Antibody variants against a DUF2155 domain-containing protein

The starting design is an antibody Fv that sits against a DUF2155 domain-containing protein from Hyphomicrobiales, using both its heavy and light chains. All structures and binding outcomes here are computed predictions, not laboratory measurements.

Target: MALRQTLCVSMLVAASPAPAAEDFIDGVYLQSEELCAQAKKGKLQDVIEAGNIVLSARGLEGVEYNCEFLQVTKASRSPSWAVTAICQEPGFVFPDVLSVTQMSPKQIDLVSVRPVDDESEQAGNGGSYFHCEGVALP

Starting design: VH: QVQLVQSGAEVKKPGASVKVSCKGSGYTFIVYVMHWVRQAPGQRLEWIGEINPARGRTRYNQKFKGRVTLTVDISASTAYMELSSLRSEDTAVYYCARILYVKNKDDIWGQGTLVTVSS VL: DVVMTQSPLSLPVTPGEPASISCRSSQSLVYSKGYTYLNWYLQKPGQSPQLLIYGGSNRASGVPDRFSGSGSGTDFTLKISRVEAEDVGVYYCMQHLRRPFTFGQGTKVEIK

Co-folded model of the target and the binder:
Amino acid sequence: MALRQTLCVSMLVAASPAPAAEDFIDGVYLQSEELCAQAKKGKLQDVIEAGNIVLSARGLEGVEYNCEFLQVTKASRSPSWAVTAICQEPGFVFPDVLSVTQMSPKQIDLVSVRPVDDESEQAGNGGSYFHCEGVALP
Amino acid sequence: QVQLVQSGAEVKKPGASVKVSCKGSGYTFIVYVMHWVRQAPGQRLEWIGEINPARGRTRYNQKFKGRVTLTVDISASTAYMELSSLRSEDTAVYYCARILYVKNKDDIWGQGTLVTVSS
Amino acid sequence: DVVMTQSPLSLPVTPGEPASISCRSSQSLVYSKGYTYLNWYLQKPGQSPQLLIYGGSNRASGVPDRFSGSGSGTDFTLKISRVEAEDVGVYYCMQHLRRPFTFGQGTKVEIK
């Protein structure tokens, strides 16, 4: 069973949502508004299979990559959450801690404690994500 | 038709830099990771790195650490590879390619750009 | 890095005869669901590489059925059941499970 790919379909439903702090993110987010436009046209599966990362309350999900959000804690002084995660890619499992910040009604920024290093095999988890209204997880 | 068209051949001296362009057409450029691969004369293909246009995220082969930079211009549907501190062993044909992780479309390769580094 | 080793490196063939190329990886190329992250490419003289086989055994669009791929985790074989003149070129296996992606040395197939 391709559990990571099934997690996009079955396991995302069966694995239950991450324990939510109040008003944690809802819906599907992609790394650009253009990607969301493609997903809204019913092409979300193509976007994922091309190697793009989906953000949801459950975590980050891509082809042969995922970060499961384990604990979500709401900050009191900002529109942010602190998130602990376990991430995996082929042959490598690693922890991460992220800040998740609601920058606007449509945009969320992630900042990872892991350095962005182009010379590392480890993926950087930071970046901007855009809400894809009306798009459901598969 | 889906295609990748690369800039023309270059002749460089050791120590210089080269920047190769790769224009994609016939597909939604921002969706797909762009890869760069080179082939020195009579040698095997060698992966240089990749760039995800959506966030500009790059990964590089450690062999080229500090000498290669990949960028994109999404509005022009164009990817760029810059290789600095050129050496004679960098003489090769450089390819851009759309290589897919899970098959939903075929791979597409540019026509190649010969970079000659003459001492 | 995952090391990819091809044999033979040179393969002169008589037209109409079968050909077989082997590729070995230093690590298993199977990960989730059993998908095999191995591709075979043909680079004809003066051309860019073209995909022949993906997932270890699946033919790409437009590839004749005389080409077949087989193998398991670390040992892979590309077979051409009857070599034709248009099959001349250098064949490469490539793994794309782990970065950097790596290619075999190439097998030059030519008509003898």

Numbering runs sequentially along each chain shown. Binder residues are marked heavy or light, and all others belong to the target.

CDR-H1 lies against the target's helical residues E34, Q38 and A50, while CDR-H2 and the neighbouring framework reach Q31 and the loop around E119. CDR-H3 meets E49. On the light side, CDR-L1 gathers around E64 and CDR-L3 rests on P90. Each candidate is made from, and compared with, the reference, meaning the best design so far.

Does the light R98F variant hold on to the target more tightly?

Result: Seemingly yes, and the predicted gain is large. The arginine hydrogen-bonds to the backbone of P90, whereas phenylalanine lies against that residue. An aromatic ring plausibly suits proline's nonpolar surface better than a charged group does. Heavy V33 and heavy N52 also gain contacts along A50 and G51, so the benefit may extend beyond the mutated site. This candidate becomes the reference.

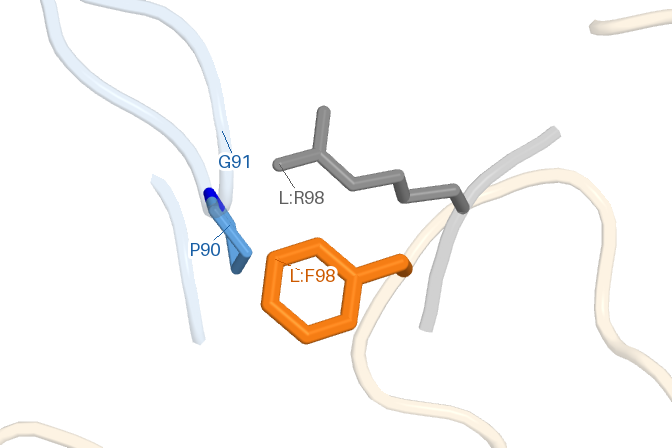
Light R98F beside target P90 and G91, with the old side chain gray, the new one orange and the target's residues blue. These views use one predicted model apiece and draw its polar contacts as dashes; some don't hold up in repeat predictions, and the text doesn't count them.

Would heavy N52A tighten or loosen the grip on the target?

Result: Neither, the prediction suggests. The asparagine hydrogen-bonds to target N52 and the backbone of G51, while alanine only grazes G51. Those bonds seem to add little, perhaps because water serves the same groups about as well. The reference stays.

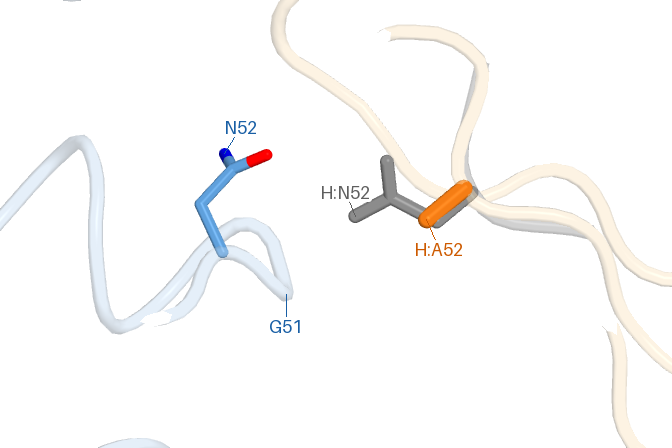
Heavy N52A beside target G51 and N52.

Does heavy V102F make the binder stick better to the target?

Result: No, predicted binding stays roughly where it was. In CDR-H3, the valine skims E49 and V63, and the larger phenylalanine settles against E49. A nonpolar ring may have little to gain from a charged neighbour. The mutation is not kept.

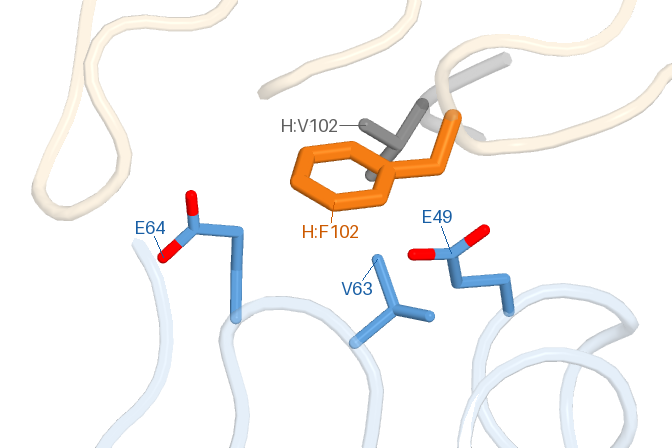
Heavy V102F near target E49, V63 and E64.

Does the heavy Y101G variant retain less affinity for the target than the reference?

Result: Yes, it is predicted to retain less. This CDR-H3 tyrosine covers A50, G51 and V63, while glycine scarcely reaches E49. Light Y37 also loses its hydrogen bond to E64. Removing the side chain altogether may leave the loop too flexible or poorly supported. The tyrosine stays.

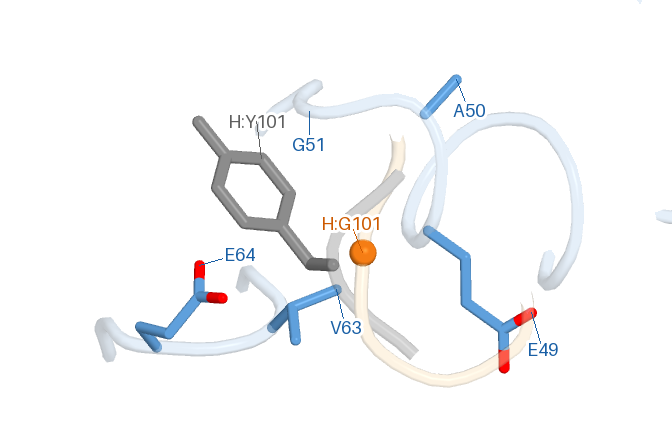
Heavy Y101G among target E49, A50, G51, V63 and E64.

Does light L97I turn this design into a better or a worse binder?

Result: Neither; modelled binding stays comparable. The CDR-L3 leucine rests on P90, and isoleucine keeps that contact while adding E64. These similarly sized nonpolar side chains appear interchangeable here, and the reference is unchanged.

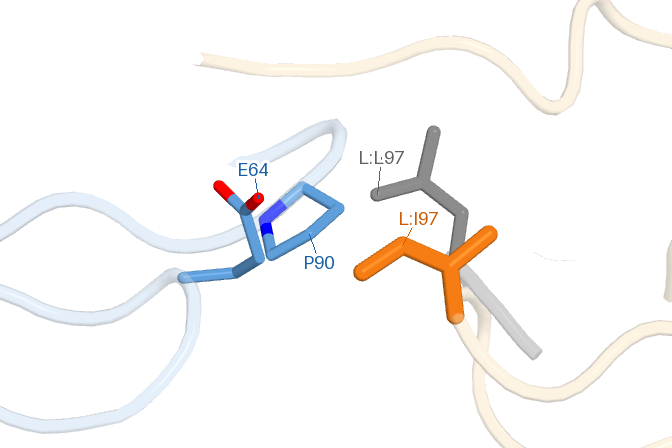
Light L97I beside target E64 and P90.

True or false: does the heavy R55S variant bind the target less tightly than the reference?

Result: False; it is predicted to bind more tightly. Both side chains touch Q31 from CDR-H2, but serine gives up the hydrogen bond to the backbone of G126, and heavy R57 leaves A123. Lost contacts do not explain a gain, though a long, flexible arginine may cost more to hold in place than it returns. This candidate becomes the reference.

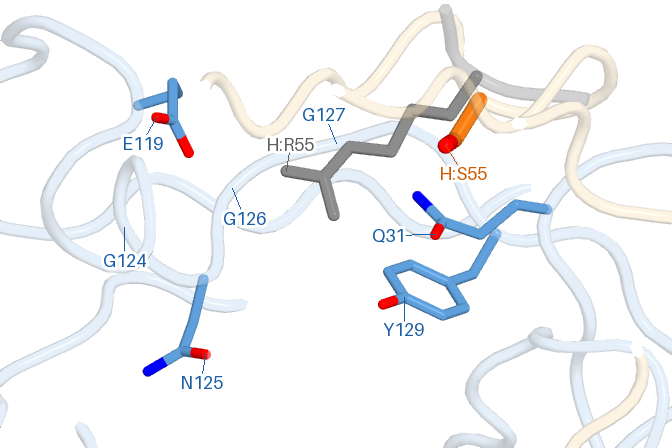
Heavy R55S with target Q31 and the segment from G124 to G127.

Does the heavy V31L variant hold on to the target more tightly?

Result: Seemingly not; its computed grip stays similar. In CDR-H1, valine lies against L35 and Q38, whereas leucine meets V47 and A50. The backbone hydrogen bond to target N52 survives, and the exchange of side-chain contacts looks like an even trade. The valine stays.

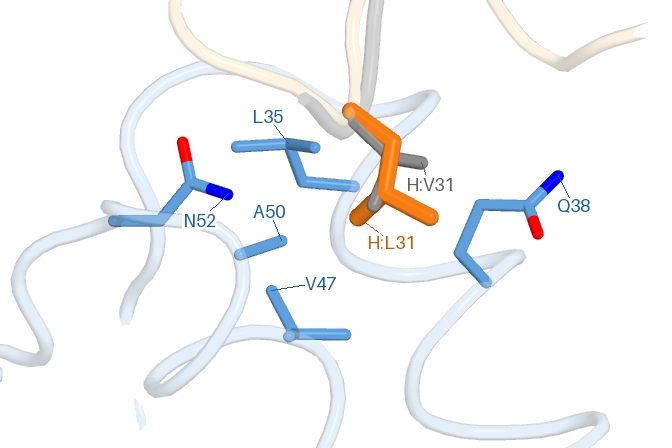
Heavy V31L among target L35, Q38, V47, A50 and N52.

Would heavy T28S tighten or loosen the grip on the target?

Result: Neither is expected. The CDR-H1 threonine leans on Q38, while serine, a methyl group smaller, only brushes E34 and Q38. The heavy framework picks up contacts with D118, E119 and E121. Either these compensate or the threonine contact matters little. The reference stands.

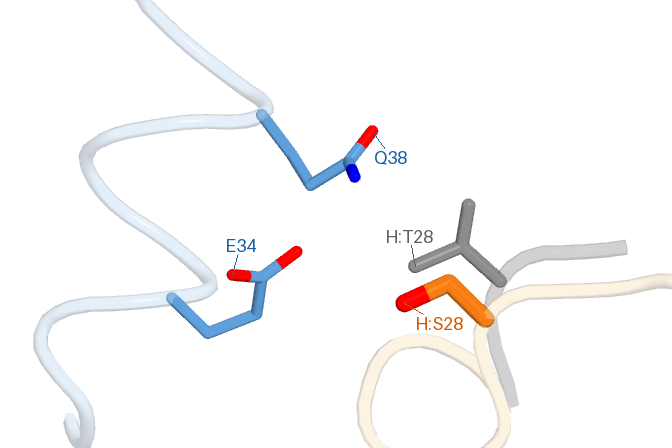
Heavy T28S beside target E34 and Q38.

Does heavy V31Y/heavy V102F/light S32H make the binder stick better to the target?

Result: No, it makes predicted binding far worse. Heavy Y31 keeps the valine's contacts and adds D46 and V47, with a hydrogen bond to the latter's backbone, while heavy T28 leaves Q38. Heavy F102 touches E49 as valine does. Light H32 loses the serine's hydrogen bond to E64 and only skims Q88.

Heavy V102F was neutral alone on an earlier reference, so suspicion falls on the bulkier residues at heavy 31 and light 32, but their effects cannot be separated. None of the three is kept.

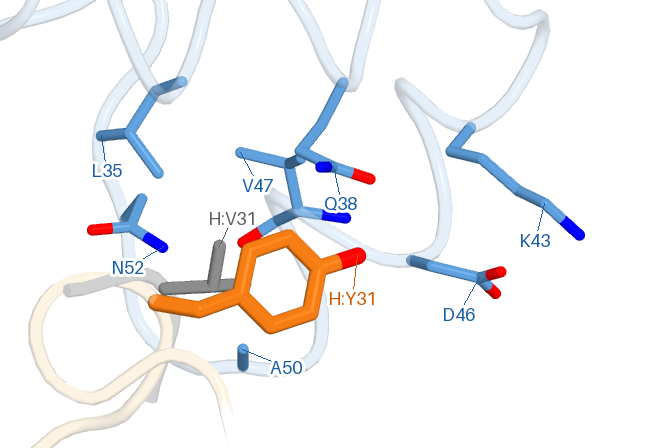
Heavy V31Y among target L35, Q38, D46, V47 and N52.

Does the light Y37E variant retain less affinity for the target than the reference?

Result: No, its predicted affinity is about the same. The CDR-L1 tyrosine lies against E64 and hydrogen-bonds to it. Glutamate instead puts a negative charge near that acid, and light S32 loses its own bond to E64, while heavy R57 regains A123. The contacts do not explain why this is tolerated. The reference keeps its tyrosine.

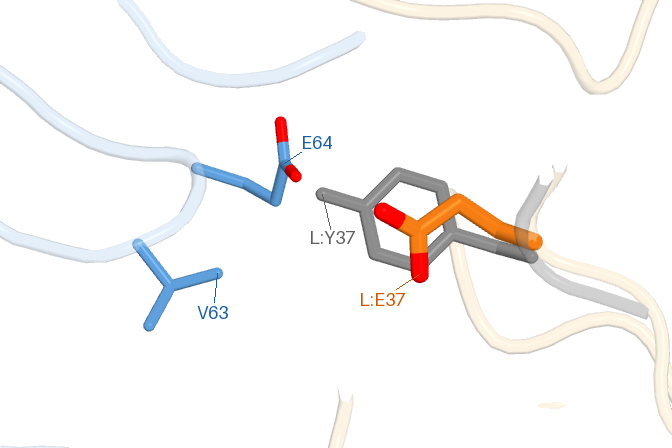
Light Y37E beside target V63 and E64.

Does heavy I30E/heavy N52A/light Y31G make this a better or a worse binder?

Result: A better binder, by prediction. Heavy E30 keeps the isoleucine's contact with E34 and adds a hydrogen bond to target S32. Heavy A52 gives up the bonds to G51 and target N52, and light G31 loses the tyrosine's close fit against E64 and P90. Elsewhere, heavy R57 meets I53, heavy Q62 meets E121, and heavy K65 forms a salt bridge with E119.

A polar residue may suit the surface facing heavy 30, but no single mutation can take the credit, and heavy N52A alone was neutral earlier. All three pass into the new reference.

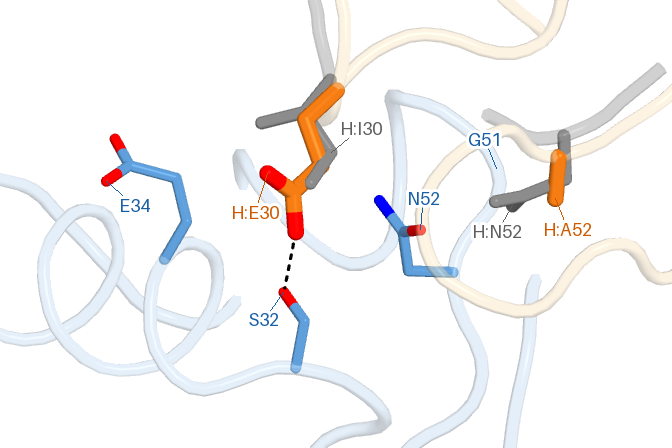
Heavy I30E and heavy N52A with target S32, E34, G51 and N52.

True or false: does the light Y37V variant bind the target less tightly than the reference?

Result: False; computed binding is roughly equal. The tyrosine touches V63 and hydrogen-bonds to E64, whereas valine makes no lasting contact. Heavy Y101 leaves G51 and bonds to E64, which may compensate, although the contact of heavy V102 with E49 and the heavy K65 salt bridge also go. The reference stays.

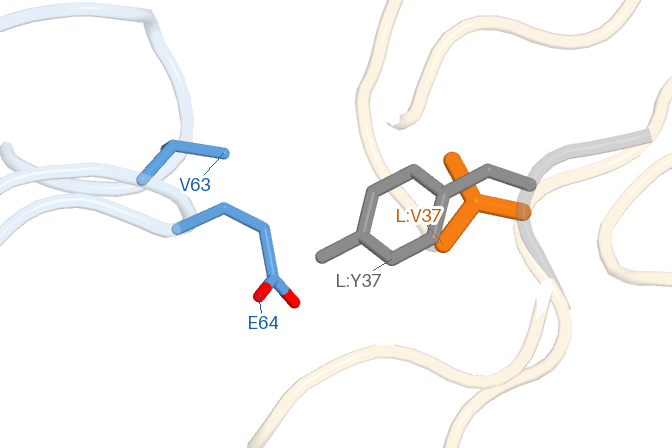
Light Y37V near target V63 and E64.

Does the heavy V33S/heavy S55R/light G31Y variant hold on to the target more tightly?

Result: Seemingly not; its predicted grip loosens. Heavy S33 keeps the backbone hydrogen bond with A50 but loses the valine's contact with G51. Heavy R55 again bonds to the backbone of G126, light Y31 again covers E64 and P90, and CDR-H3 gains contacts with E49 and A50.

Added contacts, then, need not mean a better design. The outcome fits the earlier preference for serine at heavy 55, though the other mutations may contribute. None is carried forward.

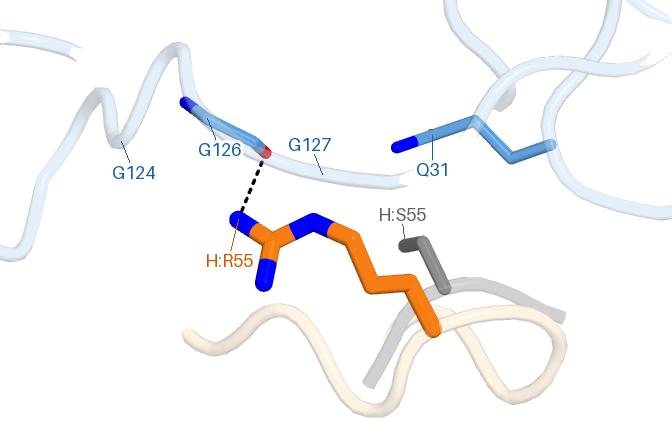
Heavy S55R with target Q31, G124, G126 and G127.

Would heavy Y32R tighten or loosen the grip on the target?

Result: Likely neither, as modelled. The CDR-H1 tyrosine rests on A50, which arginine hardly reaches. Heavy K103 gains a salt bridge with D46 as heavy K65 loses its bridge with E119, possibly an even exchange. The reference is unchanged.

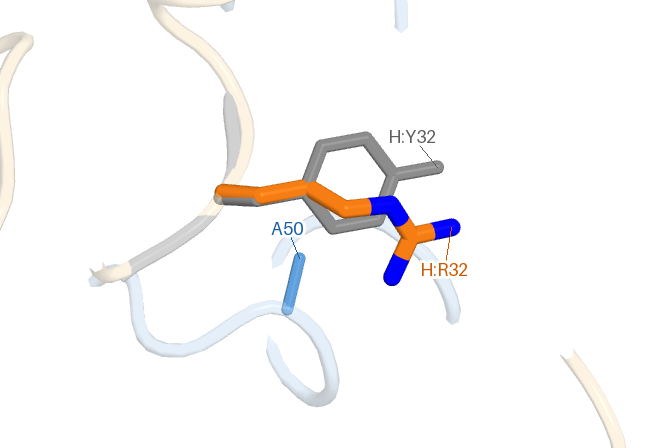
Heavy Y32R beside target A50.

Does heavy E30R/heavy A52R/heavy R59Y make the binder stick better to the target?

Result: No, it makes predicted binding worse. Heavy R30 trades the hydrogen bond to target S32 for a salt bridge with E34, and heavy R52 presses against G51 and bonds to its backbone. In CDR-H2, heavy Y59 lies along E121, Q122 and A123 but lacks the arginine's salt bridge with E89 and hydrogen bond to the backbone of E121. Losing that charge pair is a plausible cause, though it is not tested alone. The reference stands.

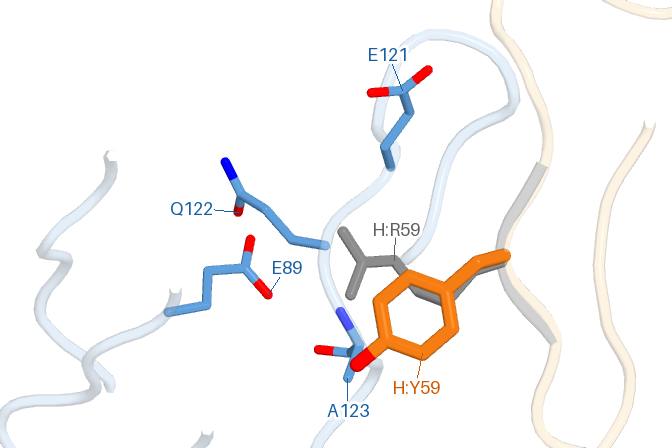
Heavy R59Y among target E89, E121, Q122 and A123.

Does the heavy T28N/heavy Y32R/heavy Y101H variant retain less affinity for the target than the reference?

Result: No, it is expected to retain about the same. Heavy N28 hydrogen-bonds to E34, which the threonine simply touches. Heavy R32 again draws back from A50, and the heavy K65 salt bridge goes. Heavy H101 gives up the tyrosine's contacts with G51 and V63 and just grazes E49.

Glycine at heavy 101 lost similar contacts and fared worse, so a ring there may matter more for supporting the loop than for touching the target. The accompanying mutations leave that uncertain. The reference stays.

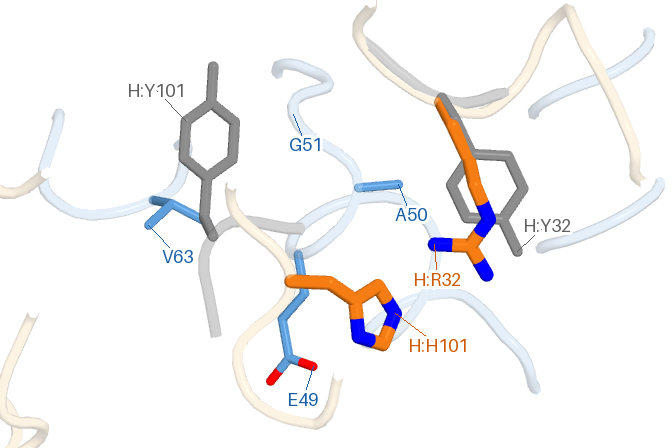
Heavy Y101H and heavy Y32R with target E49, A50, G51 and V63.

The best design overall carries heavy I30E/heavy N52A/heavy R55S/light Y31G/light R98F. It is predicted to bind far better than the starting design, and its interface is modelled with confidence.

Final design: VH: QVQLVQSGAEVKKPGASVKVSCKGSGYTFEVYVMHWVRQAPGQRLEWIGEIAPASGRTRYNQKFKGRVTLTVDISASTAYMELSSLRSEDTAVYYCARILYVKNKDDIWGQGTLVTVSS VL: DVVMTQSPLSLPVTPGEPASISCRSSQSLVGSKGYTYLNWYLQKPGQSPQLLIYGGSNRASGVPDRFSGSGSGTDFTLKISRVEAEDVGVYYCMQHLFRPFTFGQGTKVEIK

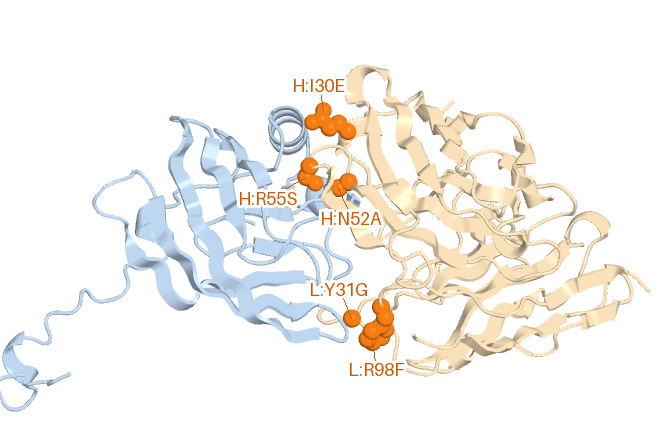
The whole final complex, with the target pale blue, the binder pale orange and the side chains that differ from the start as orange spheres.

The predictions favor, most clearly, phenylalanine over arginine at light 98, against P90 and G91, and a small serine over arginine at heavy 55, beside Q31. They also favor, as a set, glutamate at heavy 30 near target S32, alanine at heavy 52 and glycine at light 31.

Much of the remaining modelled interface is carried by compact nonpolar residues at heavy 31 and heavy 33, whose backbones bond to target N52 and A50, and by a ring at heavy 101. The target's acids find polar partners: heavy R59 pairs with E89, and light S32 bonds to E64. Support for these choices is less direct, since much of it comes from combined mutations and the light S32 bond can be lost without an evident cost. Heavy 28, heavy 32, heavy 102, light 37 and light 97 tolerate the single substitutions tried.

The predictions argue against glycine at heavy 101, against enlarging heavy 31 and light 32 together, and against replacing heavy R59 while placing arginines at heavy 30 and heavy 52. On this target they favor side chains whose size and chemistry suit the local surface, even when that means giving up a hydrogen bond.